# Fitting a minibinder to an NTF2-related export protein

How do you get a small helical protein to cover a surface that is partly oily and partly polar? Burying aromatic rings and aliphatic side chains generally pays, but burying an amide costs something unless its hydrogen bonds to water are replaced. Our site has both kinds of chemistry side by side, on an NTF2-related export protein-like target from Cecidomyiini. Every structure and outcome here is a prediction, with no experimental measurement behind it.

Here is the target: MSAELRFELTESTKTAEEFIQLYYQSVDHKRHQISRLYMDNAIAAWNGNGINGKENIQEFFQGLPATEHTASVCDVQPIIDEATSNQKTLLILVSGSLRVLNNPLKQFQQTFVISAQDDKWKIVRDCFRIQDSLCPQFKRTAHFK

And here is our starting binder, 63 residues long: MKVSYQFLKAFLVNFLFFYYDRLPKKLRKKFKYFFRKSKNFSEEEKEKVYEFFRKIIEELEEN

Here is the predicted structure of the unmutated complex.
């Protein structure tokens, strides 16, 4: 591994770790400000439910009950391609656990695509999924006793 | 009264993950109807649906 690649991976890992700490603190404790972490035209998916634009993403998160996220694994990949030639882009993969109110702990996976604009990292794409469910209503009908 | 479409969508999706399986069949059918229709609700309808299922959560958590 070249020294240049090692340096980029180290800096990207530091950036990603700082970002996800801020993100989950925001979702869990400062949710009314969550849109600040998103690009205006960001696209999020929450368990298969697509949400277009930072204003809609904010309203969506404000409709969720109280959450408590614990990130266990954070993998990062810097992306420098022709489609983002003037902007640094990171792909961040998070695995962890989620508690919603007094319900049992659930495992989650979340993918972020973040891009640097004006010395700030903002989400371009966000995909969140609870591990054992795509859509409980439509997948769990046979599970009902 | 601040029940936007996105707020209601989030609430109903959360209800689906954590409470739907605890409903009797009649209420599950009613939930499916409201879940599918939620995009087309008026402001008044959104508030009524939210309040209806919020009360169900309170009853389920009481026991």
């Amino acid at each position: 591994m070249s020294a240049e690649l090692r340096f980029e991976l180290t800096e990207s890992t530091k950036t990603a770790e700082e970002f996800i700490q801020l993100y989950y603190q925001s979702v869990d404790h400062k949710r009314h400000q969550i849109s600040r972490l998103y690009m205006d035209n960001a696209i999020a998916a929450w368990n298969g439910n697509g949400i277009n634009g930072k204003e809609n993403i904010q309203e969506f998160f404000q409709g969720l009950p109280a959450t408590e996220h614990t990130a266990s694994v954070c993998d990062v990949q810097p992306i420098i391609d022709e489609a983002t030639s003037n902007q640094k882009t990171l792909l961040i993969l998070v695995s962890g656990s989620l508690r919603v109110l007094n319900n049992p702990l659930k495992q989650f996976q979340q993918t972020f695509v973040i891009s640097a604009q004006d010395d700030k990292w903002k989400i371009v794409r966000d995909c969140f999924r609870i591990q054992d469910s795509l859509c409980p209503q439509f997948k769990r009908t046979a599970h009902f006793k | 009264m601040k029940v936007s479409y996105q707020f209601l969508k989030a609430f109903l999706v959360n209800f689906l993950f954590f409470y739907y399986d605890r409903l009797p069949k009649k209420l599950r059918k009613k939930f499916k109807y409201f879940f599918r229709k939620s995009k087309n609700f008026s402001e008044e309808e959104k508030e009524k649906v939210y309040e209806f299922f919020r009360k169900i959560i309170e009853e389920l958590e009481e026991n």

The binder's first helix lies across the site. Its Ala10 sits against target Phe60, Val13 and Phe17 meet target Trp46, and Phe18 reaches target Val100. A script picks the changes, making each on the best design so far.

## The first helix and its neighbour

We begin with tyrosine in place of binder Phe7, which rests on target Gln62 and Gly63. Relative to the starting design, predicted binding deteriorates. The variant has no reliable bound pose, so I can only suggest that the added hydroxyl is awkward to accommodate against the target's helix.

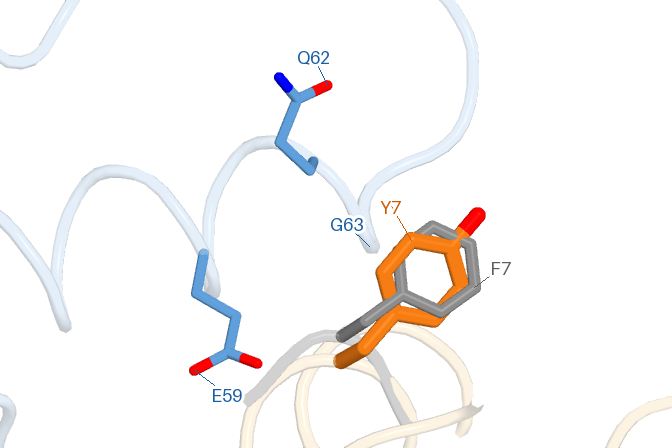
Tyrosine (orange) in place of binder Phe7 (gray), with target Glu59, Gln62 and Gly63 (blue). Here and below, any dashes link polar atoms that lie close in one sampled model; the text counts only contacts that most of the models share.

Now take leucine in place of Phe31, on the binder's second helix, where the ring has no consistent contact with the target. This is predicted to bind worse than the starting design. Its placement is uncertain, and the contacts don't explain the loss.

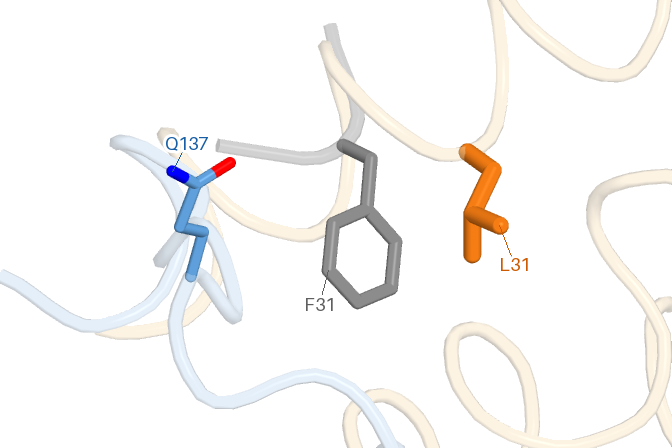
Leucine in place of binder Phe31, with target Gln137.

What about phenylalanine in place of binder Ala10, whose methyl group nestles against target Phe60, Gly63 and Leu64? Its computed affinity is lower than the starting design's. No dependable pose emerges, but a plausible reading is that a ring needs more room than this spot offers.

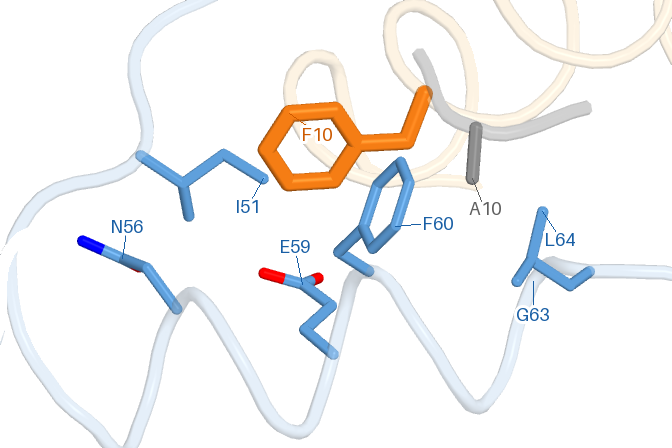
Phenylalanine in place of binder Ala10, with target residues including Phe60, Gly63 and Leu64.

Next comes histidine in place of binder Phe18, which touches target Val100, Asn103 and Lys106. Against the starting design, it ranks lower for predicted binding. We can't place the new ring with confidence. Being smaller and more polar, it may be a poorer partner for the valine and the lysine's hydrocarbon stem.

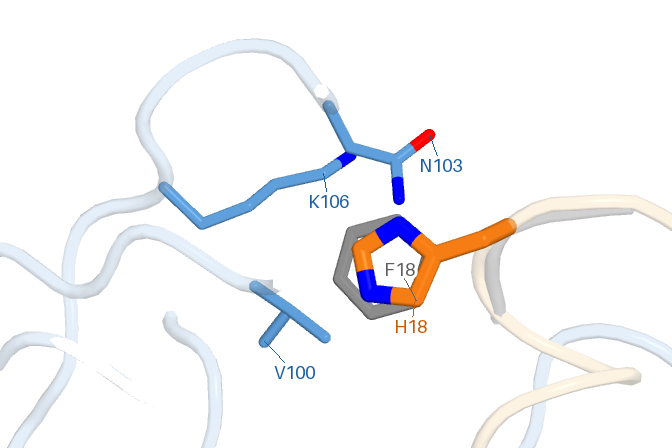
Histidine in place of binder Phe18, overlaid on the earlier pose, with target Val100, Asn103 and Lys106.

Further along, we put asparagine in place of binder Arg22, which at this stage has no regular partner on the target. Modelled binding deteriorates relative to the start, and the pose is unresolved. Contacts offer no explanation, though asparagine is generally less comfortable in a helix than arginine.

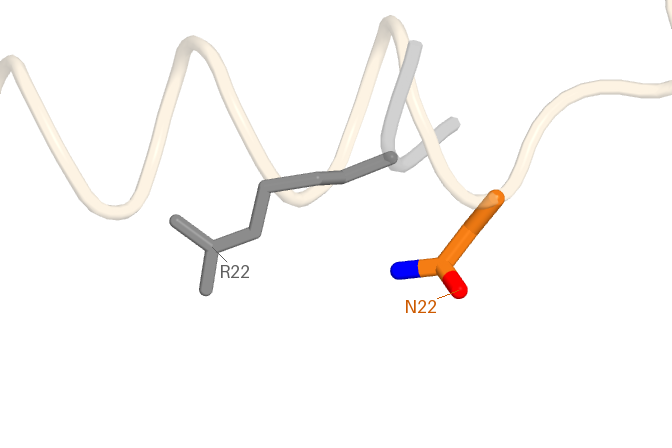
Asparagine in place of binder Arg22, overlaid on the earlier pose, with no target residue close enough to draw.

We return to the ring beside target Val100, Asn103 and Lys106, with threonine in place of binder Phe18. It is expected to bind worse than the starting design, and it gives no trustworthy pose. Both histidine and threonine give up hydrophobic surface, which suggests that this patch prefers a large nonpolar partner.

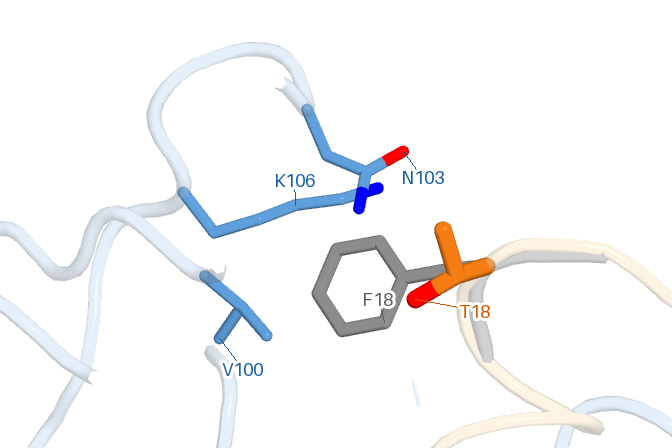
Threonine in place of binder Phe18, overlaid on the earlier pose, with target Val100, Asn103 and Lys106.

## Around target Phe138 and Phe60

On the second helix, consider glutamine in place of binder Arg36, which just grazes target Phe138. Expected affinity is lower than at the start. The binding geometry is uncertain, and so faint an original contact hardly accounts for the result.

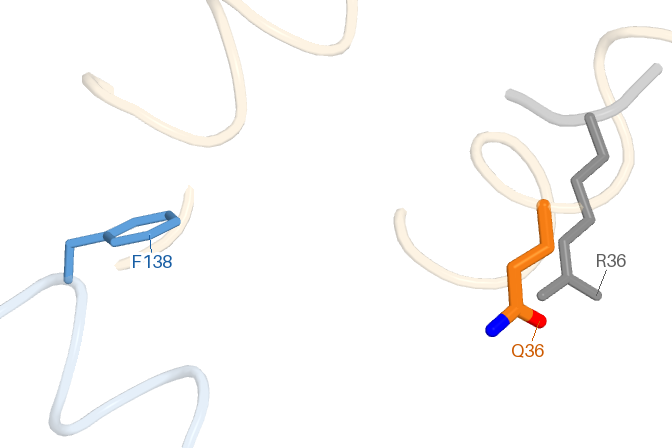
Glutamine in place of binder Arg36, with target Phe138.

Now we try tryptophan in place of binder Phe31, the ring without a steady target partner. Compared with the start, it ranks lower for predicted binding, and we get no firm pose. Since both a smaller and a larger side chain lose ground, phenylalanine may suit the binder's own packing, but that is conjecture.

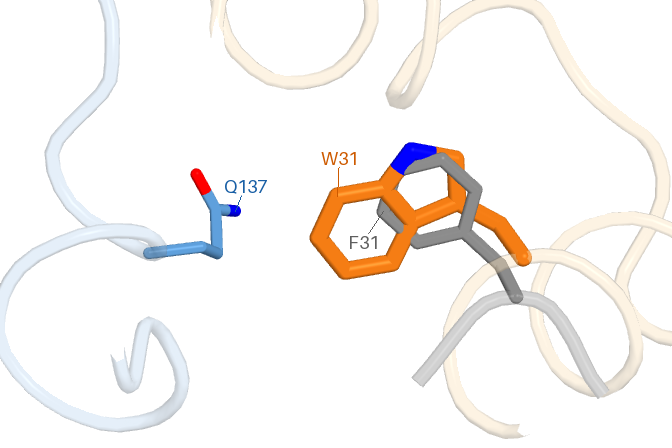
Tryptophan in place of binder Phe31, with target Gln137.

Next door is histidine in place of binder Lys32, which likewise makes no lasting target contact. Computed binding deteriorates from the starting level. The variant can't be positioned reliably, and the contacts leave the cause open.

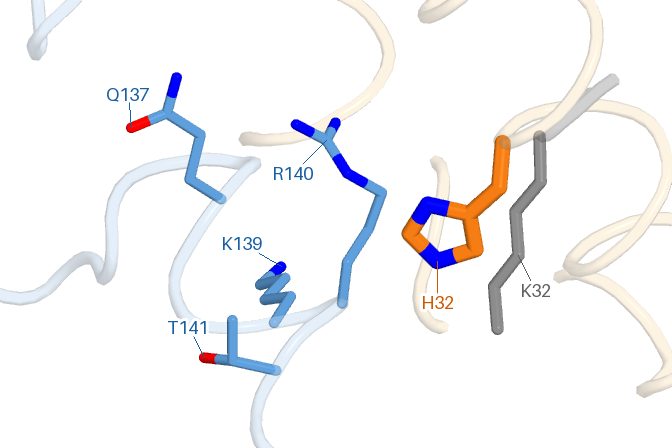
Histidine in place of binder Lys32, with target Gln137, Lys139, Arg140 and Thr141.

Back on the first helix, we have tryptophan in place of binder Ala10, the residue against target Phe60, Gly63 and Leu64. This is predicted to bind worse than the start. Again there is no convincing pose. Taken with phenylalanine, it suggests that the helix approaches too closely here to admit a bulky ring.

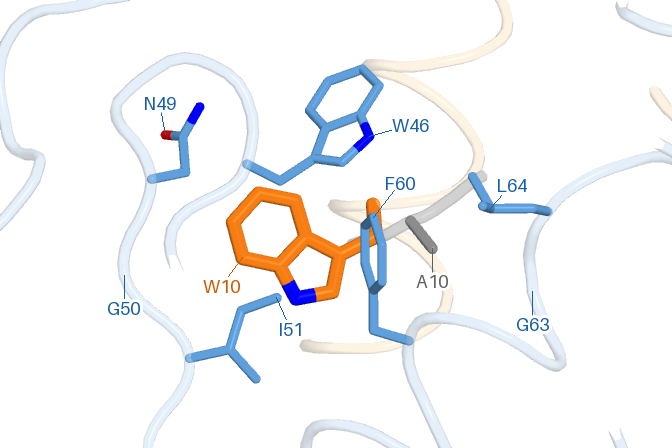
Tryptophan in place of binder Ala10, with target residues including Trp46, Phe60 and Leu64.

Then comes tyrosine in place of binder Phe35, a second-helix residue that only brushes target Phe138. Its predicted affinity is higher than the starting design's. The tyrosine now packs against Phe138. Perhaps the hydroxyl favors a ring position with better aromatic contact, although no hydrogen bond to the target appears. We carry Tyr35 forward in the best design so far.

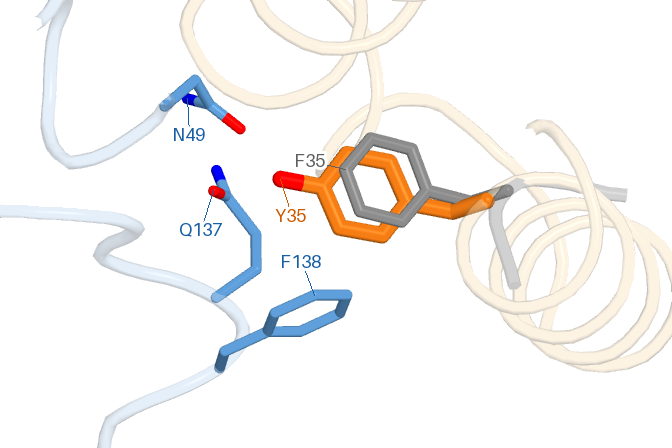
Tyrosine in place of binder Phe35, with target Asn49, Gln137 and Phe138.

On that background, try glutamate in place of binder Asp21, which has no persistent target contact. Benchmarked against the best design so far, it ranks about equally for predicted binding. Glutamate finds no steady partner either, so presumably the same charge on a longer arm matters little. We keep Asp21.

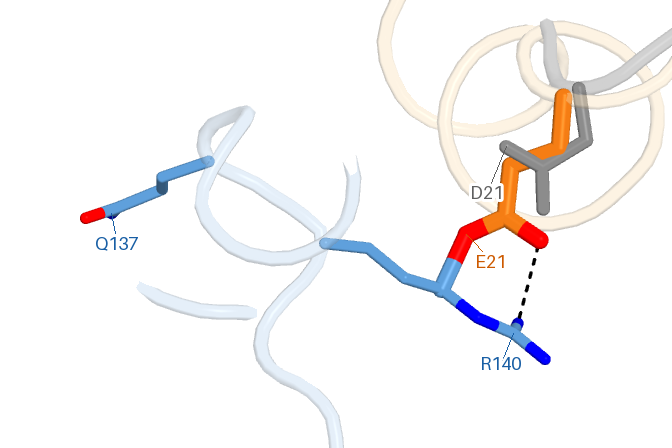
Glutamate in place of binder Asp21, with target Gln137 and Arg140.

Now put threonine in place of binder Leu16, which in the current design leans on target Gln137 and Phe138. Relative to the best design so far, modelled binding deteriorates sharply. No credible pose remains. Threonine is shorter, more polar and less suited to a helix, so it may fail to support this target loop.

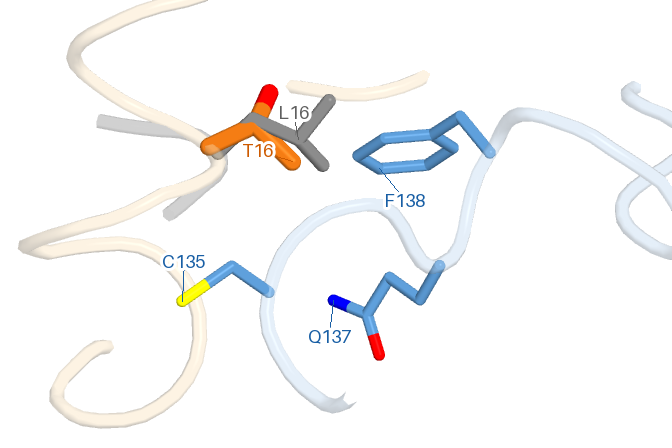
Threonine in place of binder Leu16, with target Cys135, Gln137 and Phe138.

## Target Pro65 and the surrounding surface

Consider phenylalanine in place of binder Asn14, a first-helix residue that touches target Pro65. This is predicted to bind far better than the best design so far. The ring keeps Pro65 and also reaches target Trp46, Leu64 and Val100. Elsewhere, binder Phe11 settles onto target Leu64, while binder Arg54 packs against target Gly63 and hydrogen-bonds to its backbone.

Why might that help so much? The amide seems to have been sitting beside a hydrophobic patch it could not cover. A phenyl ring can shield that patch from water, and may seat the neighbouring residues as it does so. Phe14 joins Tyr35 in the best design so far.

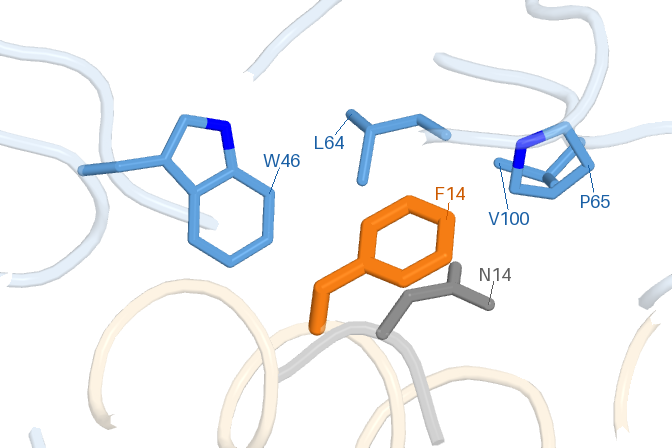
Phenylalanine in place of binder Asn14, with target Trp46, Leu64, Pro65 and Val100.

On the third helix, we try tryptophan in place of binder Glu61, which lies against target Leu101. Its computed affinity is lower than that of the best design so far. Tryptophan touches target Pro65 as well as Leu101, and binder Arg22 gains a hydrogen bond to the backbone of target Asn102. Binder Phe17 also takes over from Val13 in touching target Asn47. But binder Tyr19 loses both its packing and its hydrogen bond with target Asn103, so the rearrangement may cost more than the ring earns.

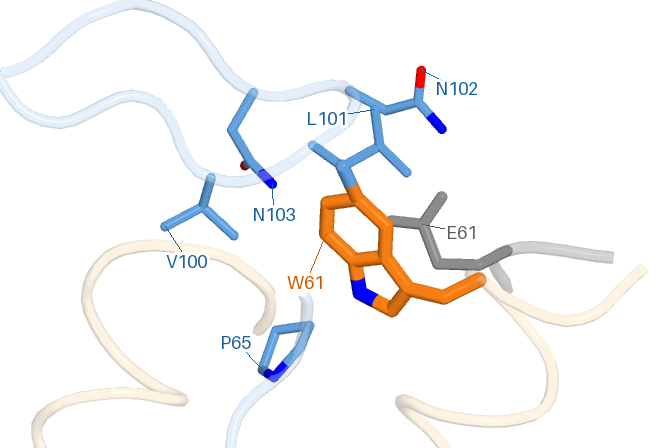
Tryptophan in place of binder Glu61, with target residues including Pro65, Leu101 and Asn103.

## Around target Asn49 and Asn103

Take methionine in place of binder Gln6, which by now only skims target Asn49 and Gly50. Against the best design so far, it ranks about equally for predicted binding. Methionine does pack against Asn49, but a nonpolar chain on a polar residue probably earns little. Gln6 stays.

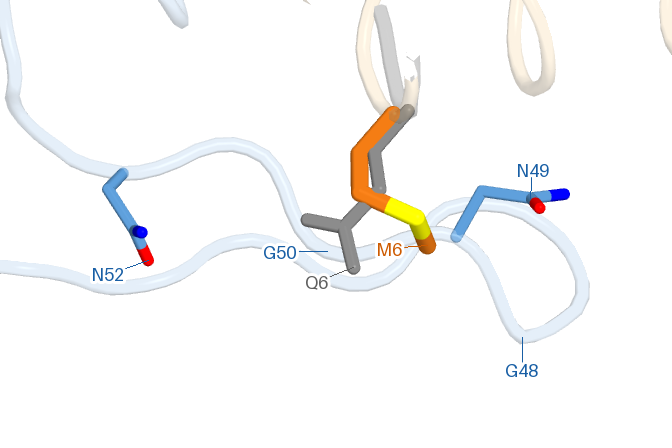
Methionine in place of binder Gln6, with target Gly48, Asn49, Gly50 and Asn52.

And what about leucine in place of binder Arg22, which now hydrogen-bonds to target Asn103? Relative to the best design so far, predicted binding deteriorates. Leucine scarcely reaches Asn103, and binder Tyr19 stops packing against that residue. Target Asn47 again trades binder Val13 for Phe17. Leucine's side chain cannot hydrogen-bond, which likely matters here. Yet asparagine lost ground before that bond appeared, so arginine's length or charge may also contribute.

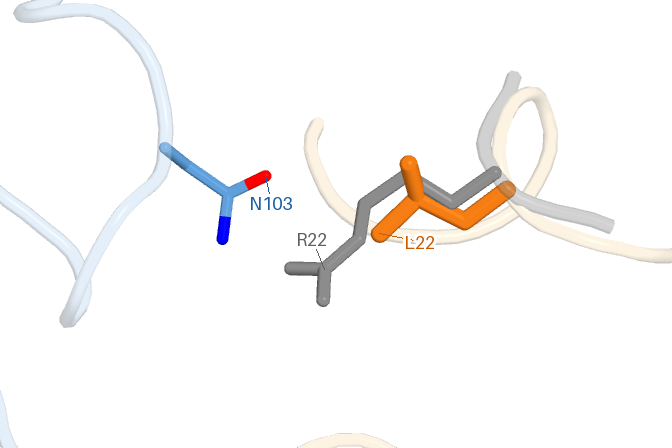
Leucine in place of binder Arg22, with target Asn103.

## The interface as a whole

The best design overall carries tyrosine in place of Phe35 and phenylalanine in place of Asn14. It is predicted to bind far better than the start, and its interface is modelled with confidence.

Here is its sequence: MKVSYQFLKAFLVFFLFFYYDRLPKKLRKKFKYFYRKSKNFSEEEKEKVYEFFRKIIEELEEN

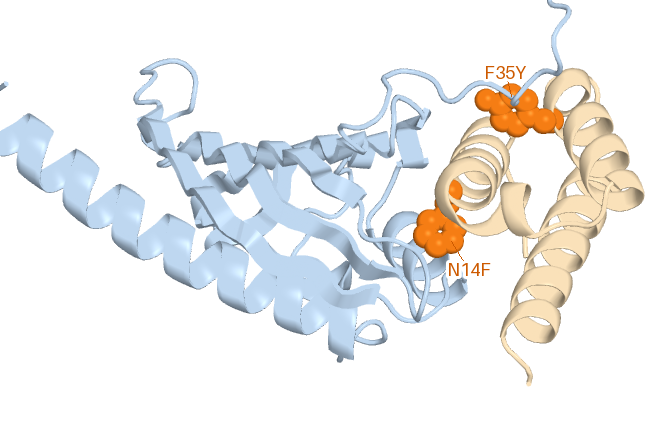
The final complex, with the target pale blue, the binder pale orange, and binder Phe14 and Tyr35 as orange spheres.

So what does this target want? The predictions favor a hydrophobic face on the binder's first helix. Phe14 covers target Trp46, Leu64, Pro65 and Val100, and Phe18 supplies a large nonpolar ring beside target Leu98 and Val100. Binder Val13 and Phe17 also meet target Trp46, though no variant tests them. Near target Phe60, the preference is for a small alanine at binder position 10, and for phenylalanine over tyrosine at position 7.

Around that core, the predictions favor binder Leu16 and Tyr35 against target Phe138, and hydrogen-bonding side chains, binder Tyr19 and Arg22, at target Asn103. They also favor leaving binder Phe31, Lys32 and Arg36 alone, for reasons that are less clear. They argue against bulky rings at binder position 10, smaller polar residues at 16 and 18, and tryptophan at 61, where extra contact comes with losses elsewhere.